# Mutating a nanobody against a DUF1652 protein

The starting design was a 126-residue nanobody set against a DUF1652 domain-containing protein.

Target sequence: MDTLTKAEIETALSARLPKCAVKCALNPDGSLSVTVTAHGMDQFTIANINRAHYHGVSGINRLVREIREEMVIARQSFWLSSVG

Starting nanobody: QVQLVESGGGLVQPGGSLRLSCAASGFLTFSDPNVEVGWFRQAPGQGLEAVAAISGGDDTTYYADSVKGRFTISRDNSKNTLYLQMNSLRAEDTAVYYCAALQRDPDDRRTYTIYWGQGTLVTVSS

Predicted starting complex, target first:
Amino acid sequence: MDTLTKAEIETALSARLPKCAVKCALNPDGSLSVTVTAHGMDQFTIANINRAHYHGVSGINRLVREIREEMVIARQSFWLSSVG
Amino acid sequence: QVQLVESGGGLVQPGGSLRLSCAASGFLTFSDPNVEVGWFRQAPGQGLEAVAAISGGDDTTYYADSVKGRFTISRDNSKNTLYLQMNSLRAEDTAVYYCAALQRDPDDRRTYTIYWGQGTLVTVSS
């Protein structure tokens, strides 16, 4: 992930999350933000991803797992403000 | 740039206590009514588990059933710091504990941003 372009990361994430729209942004400090839109959910952004901790295909798969975990958390209403 | 930094993890015997801290830097204010902060944990080989959360607006709290009565979440607004007081610790509480903050967009409540800390290890072992 640390050597991929923004567009390559978006393509890799979208392929593994076919029911989601995925957009990436590079922050000024070089960290990554990933915005996820899925049917029936609020749109969320996972901010300040340290790209050095996510390498290659295994880094993409780790990030996909983390996105899916947040979707589970949101569906279970663990965040108190999720009823907005 | 917003950062969350956890501290206070370590090795403790069953029945012991630890207090975790999470300090925020940047423009994230834990007392902001658009912000909710909480603790999550991941044991080896397990998925992520929500532990406790507290609202920035009205201090409403949530606790997982597995920690109710043993753990207390609190916030010190003057230090912009979140705490998790963990009492009566058990081996099954062994995990990496993560601080996380959710910030809702004040102009669009259907949009939010999540910030994660890097985690602090808690080991409960004799």

All structures and changes in binding described here came from computation, not measurement. Residues are numbered sequentially along each chain, without an antibody numbering scheme.

The nanobody's CDR3 loop lay alongside a target strand, with the backbones of binder Arg110, Tyr112 and Ile114 hydrogen-bonding to the backbone of the stretch containing target Gln43, Thr45 and Ala47. Binder Arg104 formed a salt bridge with target Asp42, while Tyr112 and Ile114 also reached Glu70 on a target helix. Binder Glu36, Phe40, Tyr62, Ala100 and Leu102 met a hydrophobic patch formed by target Ile73, Phe78, Trp79 and Leu80.

Each mutant was built on the best design so far, called the working design, and compared with it.

## R104Q

R104Q was a probable impairment to binding, predicted to be large. Binder Arg104 had paired with target Asp42 and hydrogen-bonded to target Ser81. Glutamine is shorter and neutral, so it cannot form the salt bridge, which may explain the loss. The mutant had no reliable pose and was dropped.

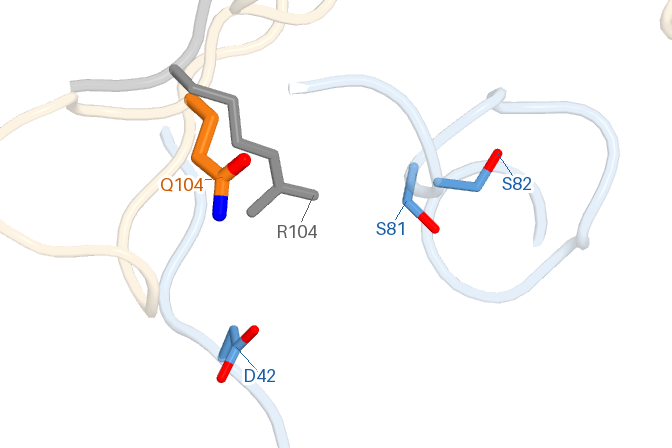
R104Q near target Asp42, Ser81 and Ser82, with the old side chain in gray, the new one in orange and target residues in blue. Here and below, any dashes link polar atoms that lie close in one sampled model; some don't hold up in repeat predictions, and the text doesn't count them.

## E36M and Y115Q

E36M with Y115Q was a large predicted regression from the working design. Binder Glu36 had hydrogen-bonded to target Leu80 and Ser81, a role that methionine fills poorly, and binder Tyr115 had rested against target Ala47. No dependable complex emerged, and either mutation could have been responsible.

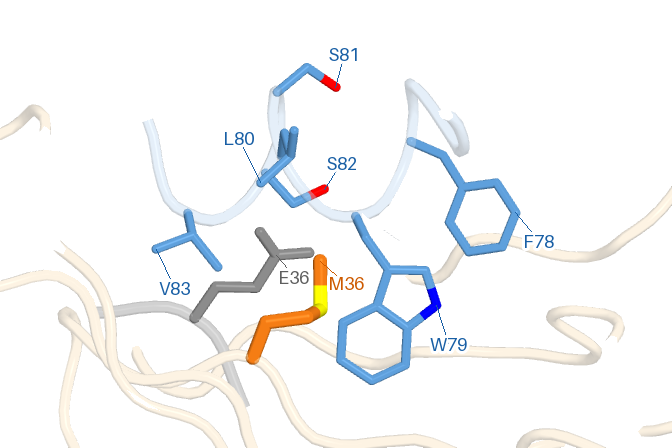
E36M beside the target stretch from Phe78 to Val83.

## Y112N and T113H

Y112N with T113H was computed to be strongly unfavorable. Binder Tyr112 had lain against target Asp42 and Phe44 and hydrogen-bonded to Glu70, while binder Thr113 had touched target Thr45. Asparagine lacks tyrosine's ring and reach, and histidine lacks threonine's strand-favoring branch. Either could have unsettled the strand pairing, but the mutant's placement was too uncertain to tell.

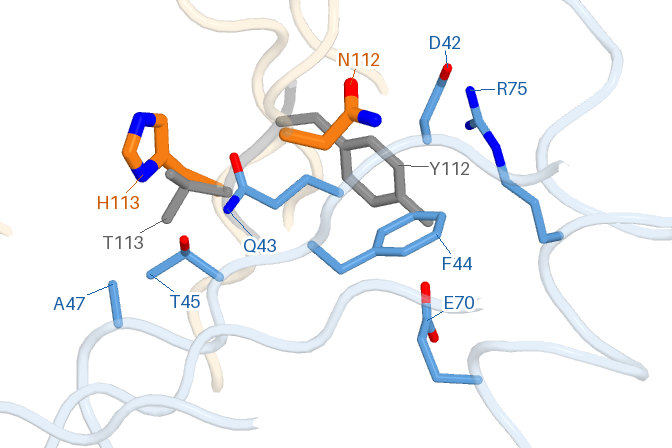
Y112N and T113H with target Asp42 to Thr45, Ala47 and Glu70.

## E36D

Between E36D and the working design, the predicted advantage went to the working design. Binder Asp36 still touched target Trp79 and bonded to the backbone of Leu80 and Ser81, but it lost the packing against Leu80 and the bond to the Ser81 side chain. Since the charge was unchanged, the carboxylate probably sat less well on a shorter side chain.

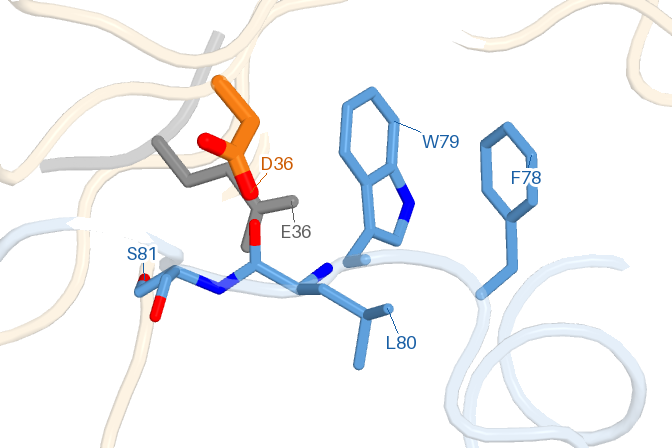
E36D beside target Phe78, Trp79, Leu80 and Ser81.

## T60I and R104Y

With T60I and R104Y, the nanobody was predicted to bind far less tightly. Isoleucine removed the hydroxyl of binder Thr60, which had touched target Leu80, and tyrosine removed the charge facing target Asp42. The mutant could not be placed with confidence. This echoed R104Q, although T60I may have contributed.

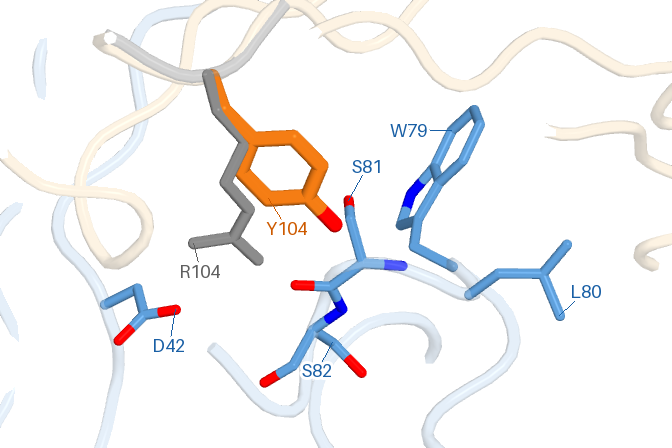
R104Y overlaid on the working design's pose, near target Asp42 and Trp79 to Ser82.

## E36Q and R104Y

For predicted binding, E36Q with R104Y was detrimental. Binder Gln36 stayed against target Trp79 and Leu80 and kept the bond to the Leu80 backbone, but no longer bonded to Ser81. Binder Tyr104 merely leaned on Ser81, without arginine's hydrogen bonds or salt bridge. Both positions gave up polar contacts, so neither could be blamed alone.

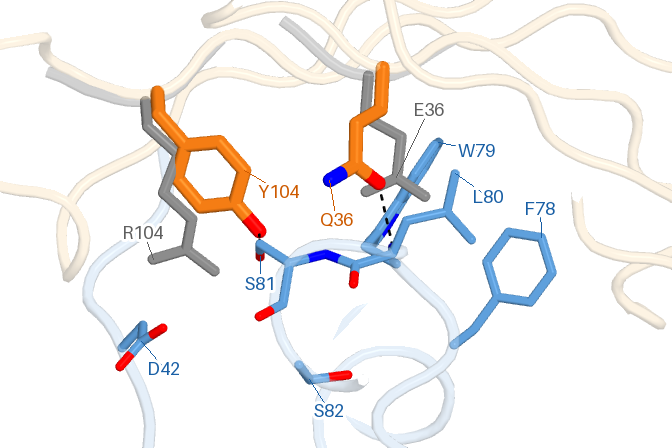
E36Q and R104Y with target Asp42 and Phe78 to Ser82.

## Y62F and A100F

Y62F with A100F was modelled as a severe impairment. Binder Tyr62 had touched target Phe78, and binder Ala100 had sat against target Trp79. The first mutation removed only a hydroxyl, whereas the second put a ring where a methyl group had fitted. Crowding was therefore plausible, though there was no trustworthy pose to confirm it.

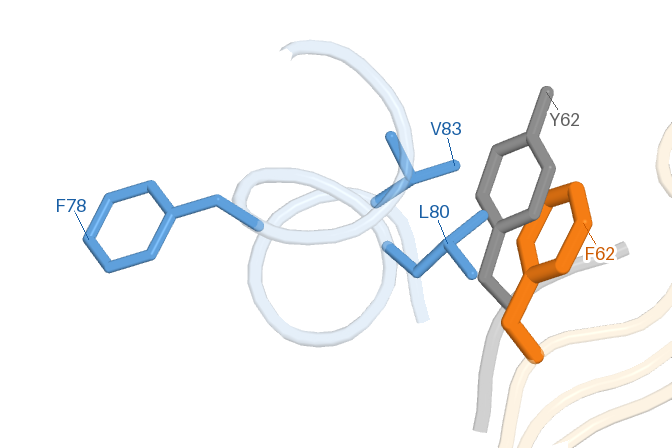
Y62F near target Phe78, Leu80 and Val83.

## E36N and A101E

E36N with A101E was a predicted improvement on the working design, and both mutations were carried forward. Binder Asn36 exchanged glutamate's bonds to target Leu80 and Ser81 for bonds to the Trp79 backbone and Ser82, and it nestled against Trp79 and Val83. An amide can donate as well as accept hydrogen bonds, which may have suited this stretch. Binder Glu101, like the alanine before it, only grazed Trp79, but its contribution was not isolated.

Elsewhere, binder Pro33 gained a backbone bond to target Gly84, and binder Leu48 and Ala53 met target Ile73 and Trp79, respectively. Binder Thr60 left Leu80, and Arg104 lost its bond to the Ser81 side chain.

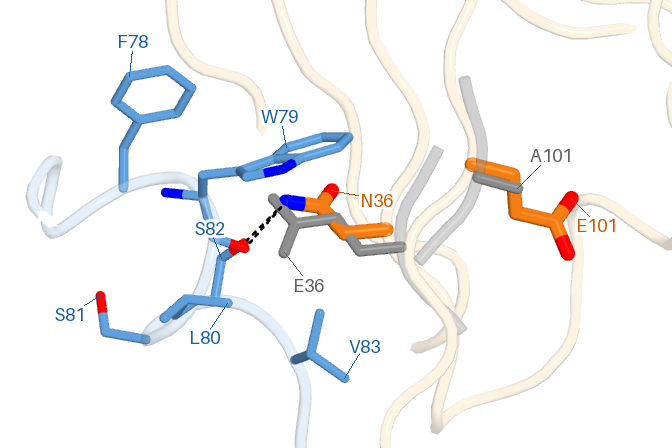
E36N and A101E beside target Phe78 to Val83.

## N36Q and Y112W

N36Q with Y112W was predicted to be highly unfavorable. Glutamine lengthened the binder amide that had bonded to target Trp79 and Ser82. Tryptophan enlarged the ring beside target Phe44 and Leu80 and removed the hydroxyl suited to Glu70. Both kept the general chemistry while altering shape, and with no credible pose, either could have fitted badly.

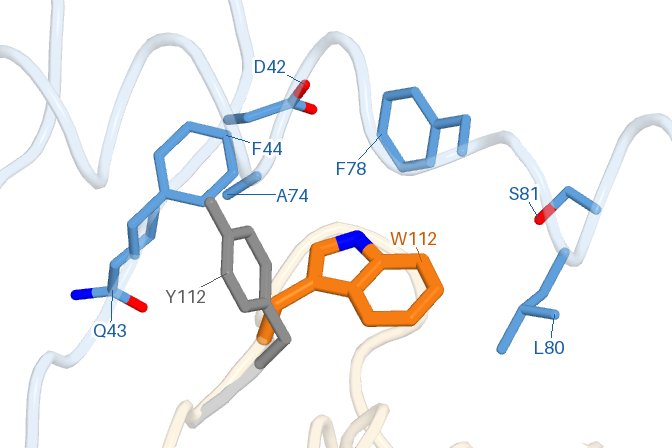
Y112W among target Asp42, Phe44, Ala74, Phe78 and Leu80.

## L102F and Y112T

Against L102F with Y112T, the working design held a large predicted advantage. Binder Leu102 had fitted among target Trp79, Leu80 and Val83, where phenylalanine would need more room. Threonine at binder position 112 was probably too short to span target Phe44 and Glu70. The modelled complex was too uncertain to separate these explanations.

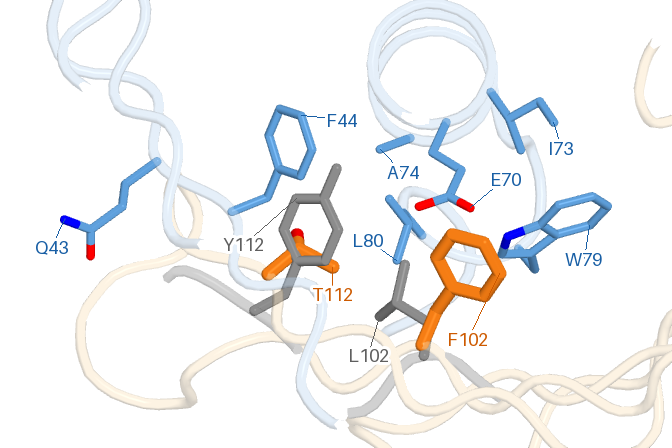
L102F and Y112T with target Phe44, Glu70, Ile73, Trp79 and Leu80.

## I114S

With I114S, the nanobody was expected to bind much less tightly. Binder Ile114 had paired its backbone with target Thr45 and Ala47 while packing against Ile46, Glu70 and Trp79. Serine offers the same backbone but little nonpolar surface and a weaker preference for strands. The mutant found no convincing pose, suggesting that the side chain helped seat CDR3.

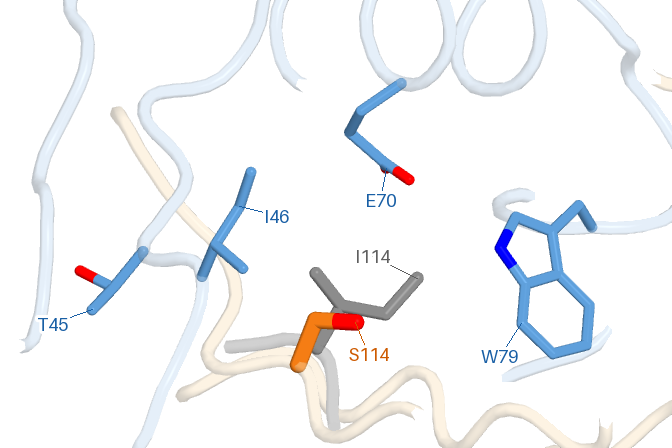
I114S overlaid on the working design's pose, with target Thr45, Ile46, Glu70 and Trp79.

## Q103N and D108L

For computed binding, Q103N with D108L was severely detrimental. Neither binder residue had made a lasting contact with the target, yet the mutant could not be placed reliably. The contacts did not explain this, although shortening an amide and replacing a charge with a hydrophobic group might have reshaped CDR3.

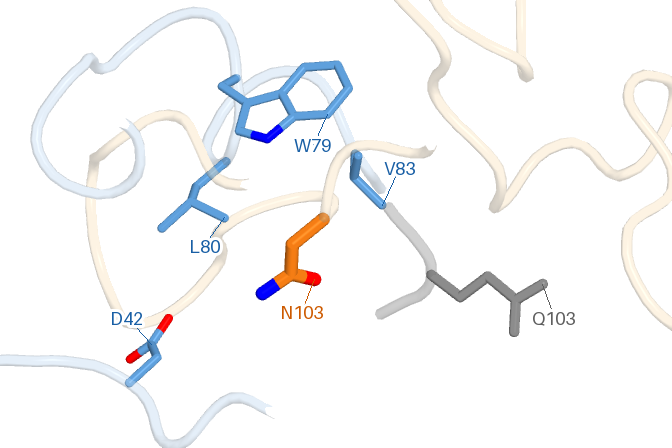
Q103N overlaid on the working design's pose, near target Asp42, Trp79, Leu80 and Val83.

## A100V and Y112Q

A100V with Y112Q was a probable impairment, and the predicted loss was large. Valine added bulk against target Trp79, while glutamine removed the binder ring that had touched target Asp42, Phe44 and Leu80. No clear pose remained. Every replacement of Tyr112 had fared badly, but always alongside another mutation, so its importance remained an inference.

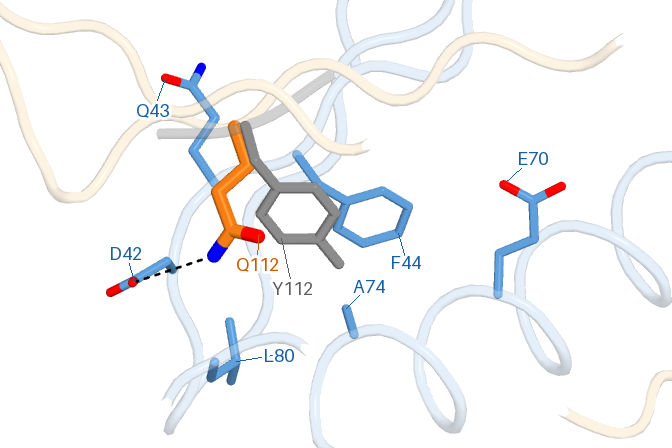
Y112Q among target Asp42, Phe44, Glu70, Ala74 and Leu80.

## L102Y and D107V

L102Y with D107V was a computed improvement, and both mutations entered the working design. Where binder Leu102 had touched target Trp79, Leu80 and Val83, Tyr102 lay against Glu70 and hydrogen-bonded to it. A tyrosine hydroxyl is a good donor for a carboxylate, making this a plausible source of the gain. Binder Val107, like the aspartate it replaced, had no persistent target contact, but could have acted indirectly.

Binder Thr111 and Tyr112 also gained packing against target Gln43. Binder Pro33, Ala100 and Ile114 lost their respective contacts with target Gly84, Trp79 and Ile46.

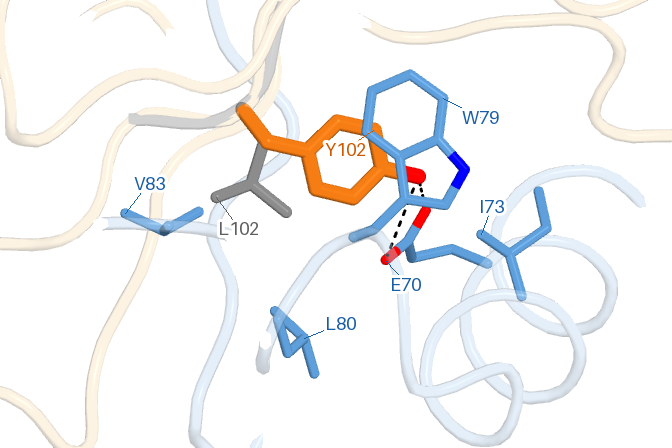
L102Y with target Glu70, Ile73, Trp79, Leu80 and Val83.

## E101A and I114S

E101A with I114S was predicted to be unfavorable. Binder position 101 had no regular target contact with either side chain. Binder Ser114 kept the backbone pairing with target Thr45 and Ala47, but hydrogen-bonded to Glu70 instead of packing against it. Among other shifts, binder Trp116 also bonded to Glu70, while binder Leu48 lost its backbone bond to target Glu69. The added polar contacts apparently did not repay what was lost.

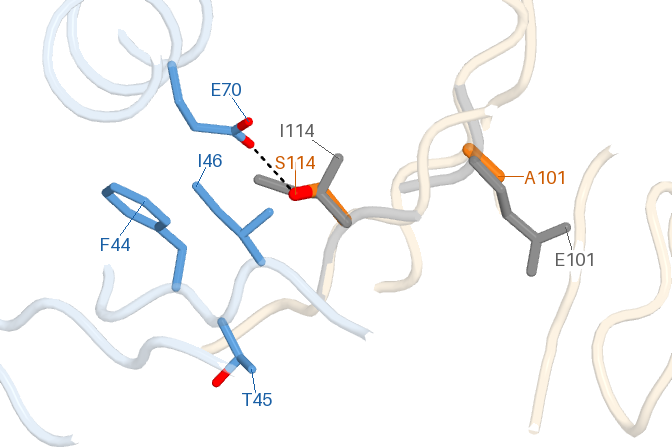
E101A and I114S with target Phe44, Thr45, Ile46 and Glu70.

## I114S in the Tyr102 background

Between I114S alone and the working design, the predicted advantage lay heavily with the working design. The nanobody adopted a different pose, in which its Ser114 touched target Phe44 and no longer paired with Thr45 and Ala47. This again suggested that isoleucine helped hold the strand in place. Why serine did less harm alongside E101A was unclear from the contacts at position 101.

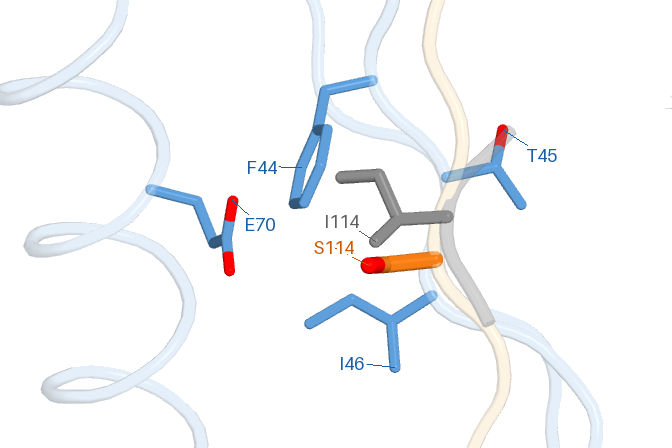
I114S near target Phe44, Thr45, Ile46 and Glu70.

## I114W

With I114W, the nanobody was predicted to bind far more weakly. Tryptophan offered ample nonpolar surface in place of the isoleucine against target Glu70, yet yielded no reliable pose. Taken with serine, this suggested that binder position 114 needed a hydrophobic side chain of moderate size.

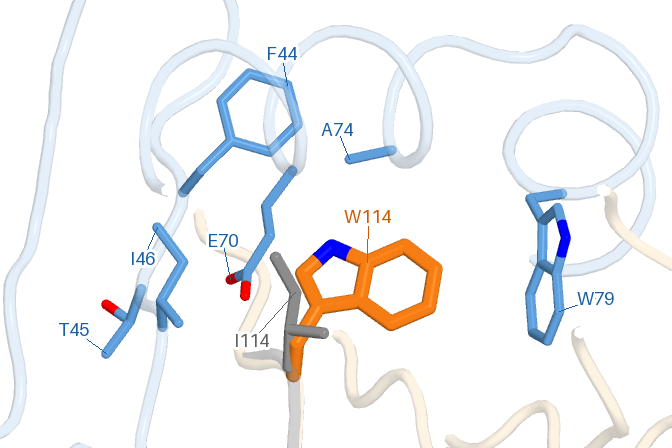
I114W among target Phe44 to Ile46, Glu70, Ala74 and Trp79.

## G38V

For predicted binding, G38V was beneficial, and it was carried forward. Neither glycine nor valine at this binder position held a contact with the target. Binder Asn36 and Ala53 even lost their packing against target Trp79, as did Tyr112 against target Gln43, so the contacts did not explain the gain. Valine may have stiffened the backbone or filled space within the nanobody.

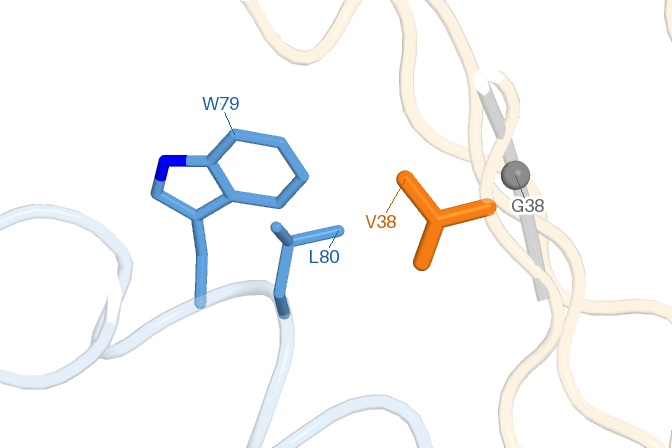
G38V with target Trp79 and Leu80.

## Y102H

Y102H was a large predicted impairment and was not kept. Binder His102 only brushed target Glu70 and Ile73, losing tyrosine's hydrogen bond and close fit to Glu70. Binder Tyr112 also lost its bond to Glu70, and Thr113 left target Thr45, though new contacts appeared, including binder Trp116 against target Ile46. Histidine can donate a hydrogen bond, but probably lacked the reach here.

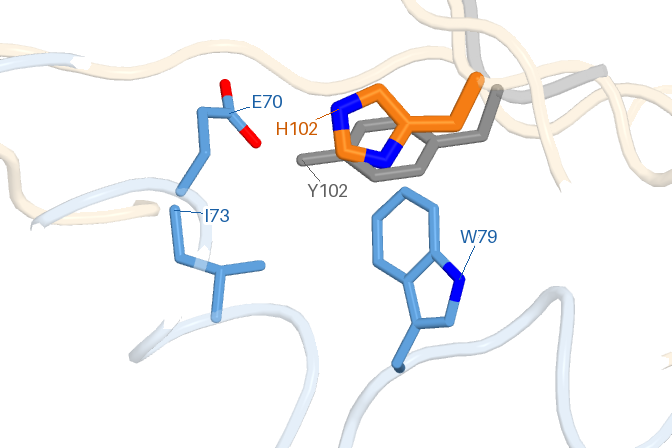
Y102H beside target Glu70, Ile73 and Trp79.

## The final design

The best design carried E36N, G38V, A101E, L102Y and D107V. It was predicted to bind far better than the start, and its interface was modelled with confidence.

Final nanobody: QVQLVESGGGLVQPGGSLRLSCAASGFLTFSDPNVNVVWFRQAPGQGLEAVAAISGGDDTTYYADSVKGRFTISRDNSKNTLYLQMNSLRAEDTAVYYCAEYQRDPVDRRTYTIYWGQGTLVTVSS

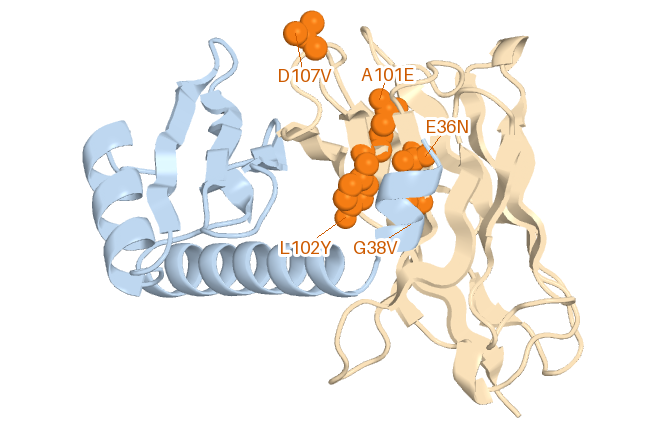
The whole final complex, with the target in pale blue, the binder in pale orange and side chains that differ from the start as orange spheres.

## What this target wants from a binder

The predictions favored a CDR3 that paired its backbone with target Gln43, Thr45 and Ala47 and gathered side chains around target Glu70. Binder Tyr102 and Tyr112 each supplied a ring for packing and a hydroxyl for that carboxylate, while Ile114 supplied a branched, medium-sized hydrophobic group. Positive charge suited target Asp42, which formed salt bridges with binder Arg104 and Arg110. The evidence was firmest at positions 102, 104 and 114, where mutations were made singly.

Around this core, the predictions favored nonpolar contact, with binder Phe40 and Leu48 against target Ile73, and binder Ala50 and Tyr62 against target Trp79. They also favored valine over glycine at binder position 38 and, in combination with Glu101, a short amide at position 36 beside target Val83.

They argued against removing the charge at binder position 104, shortening Tyr102 to histidine, or making Ile114 either small and polar or much bulkier. Less directly, paired mutations warned against replacing Tyr112, enlarging Ala100, or assuming that a CDR3 residue without target contacts was free to change.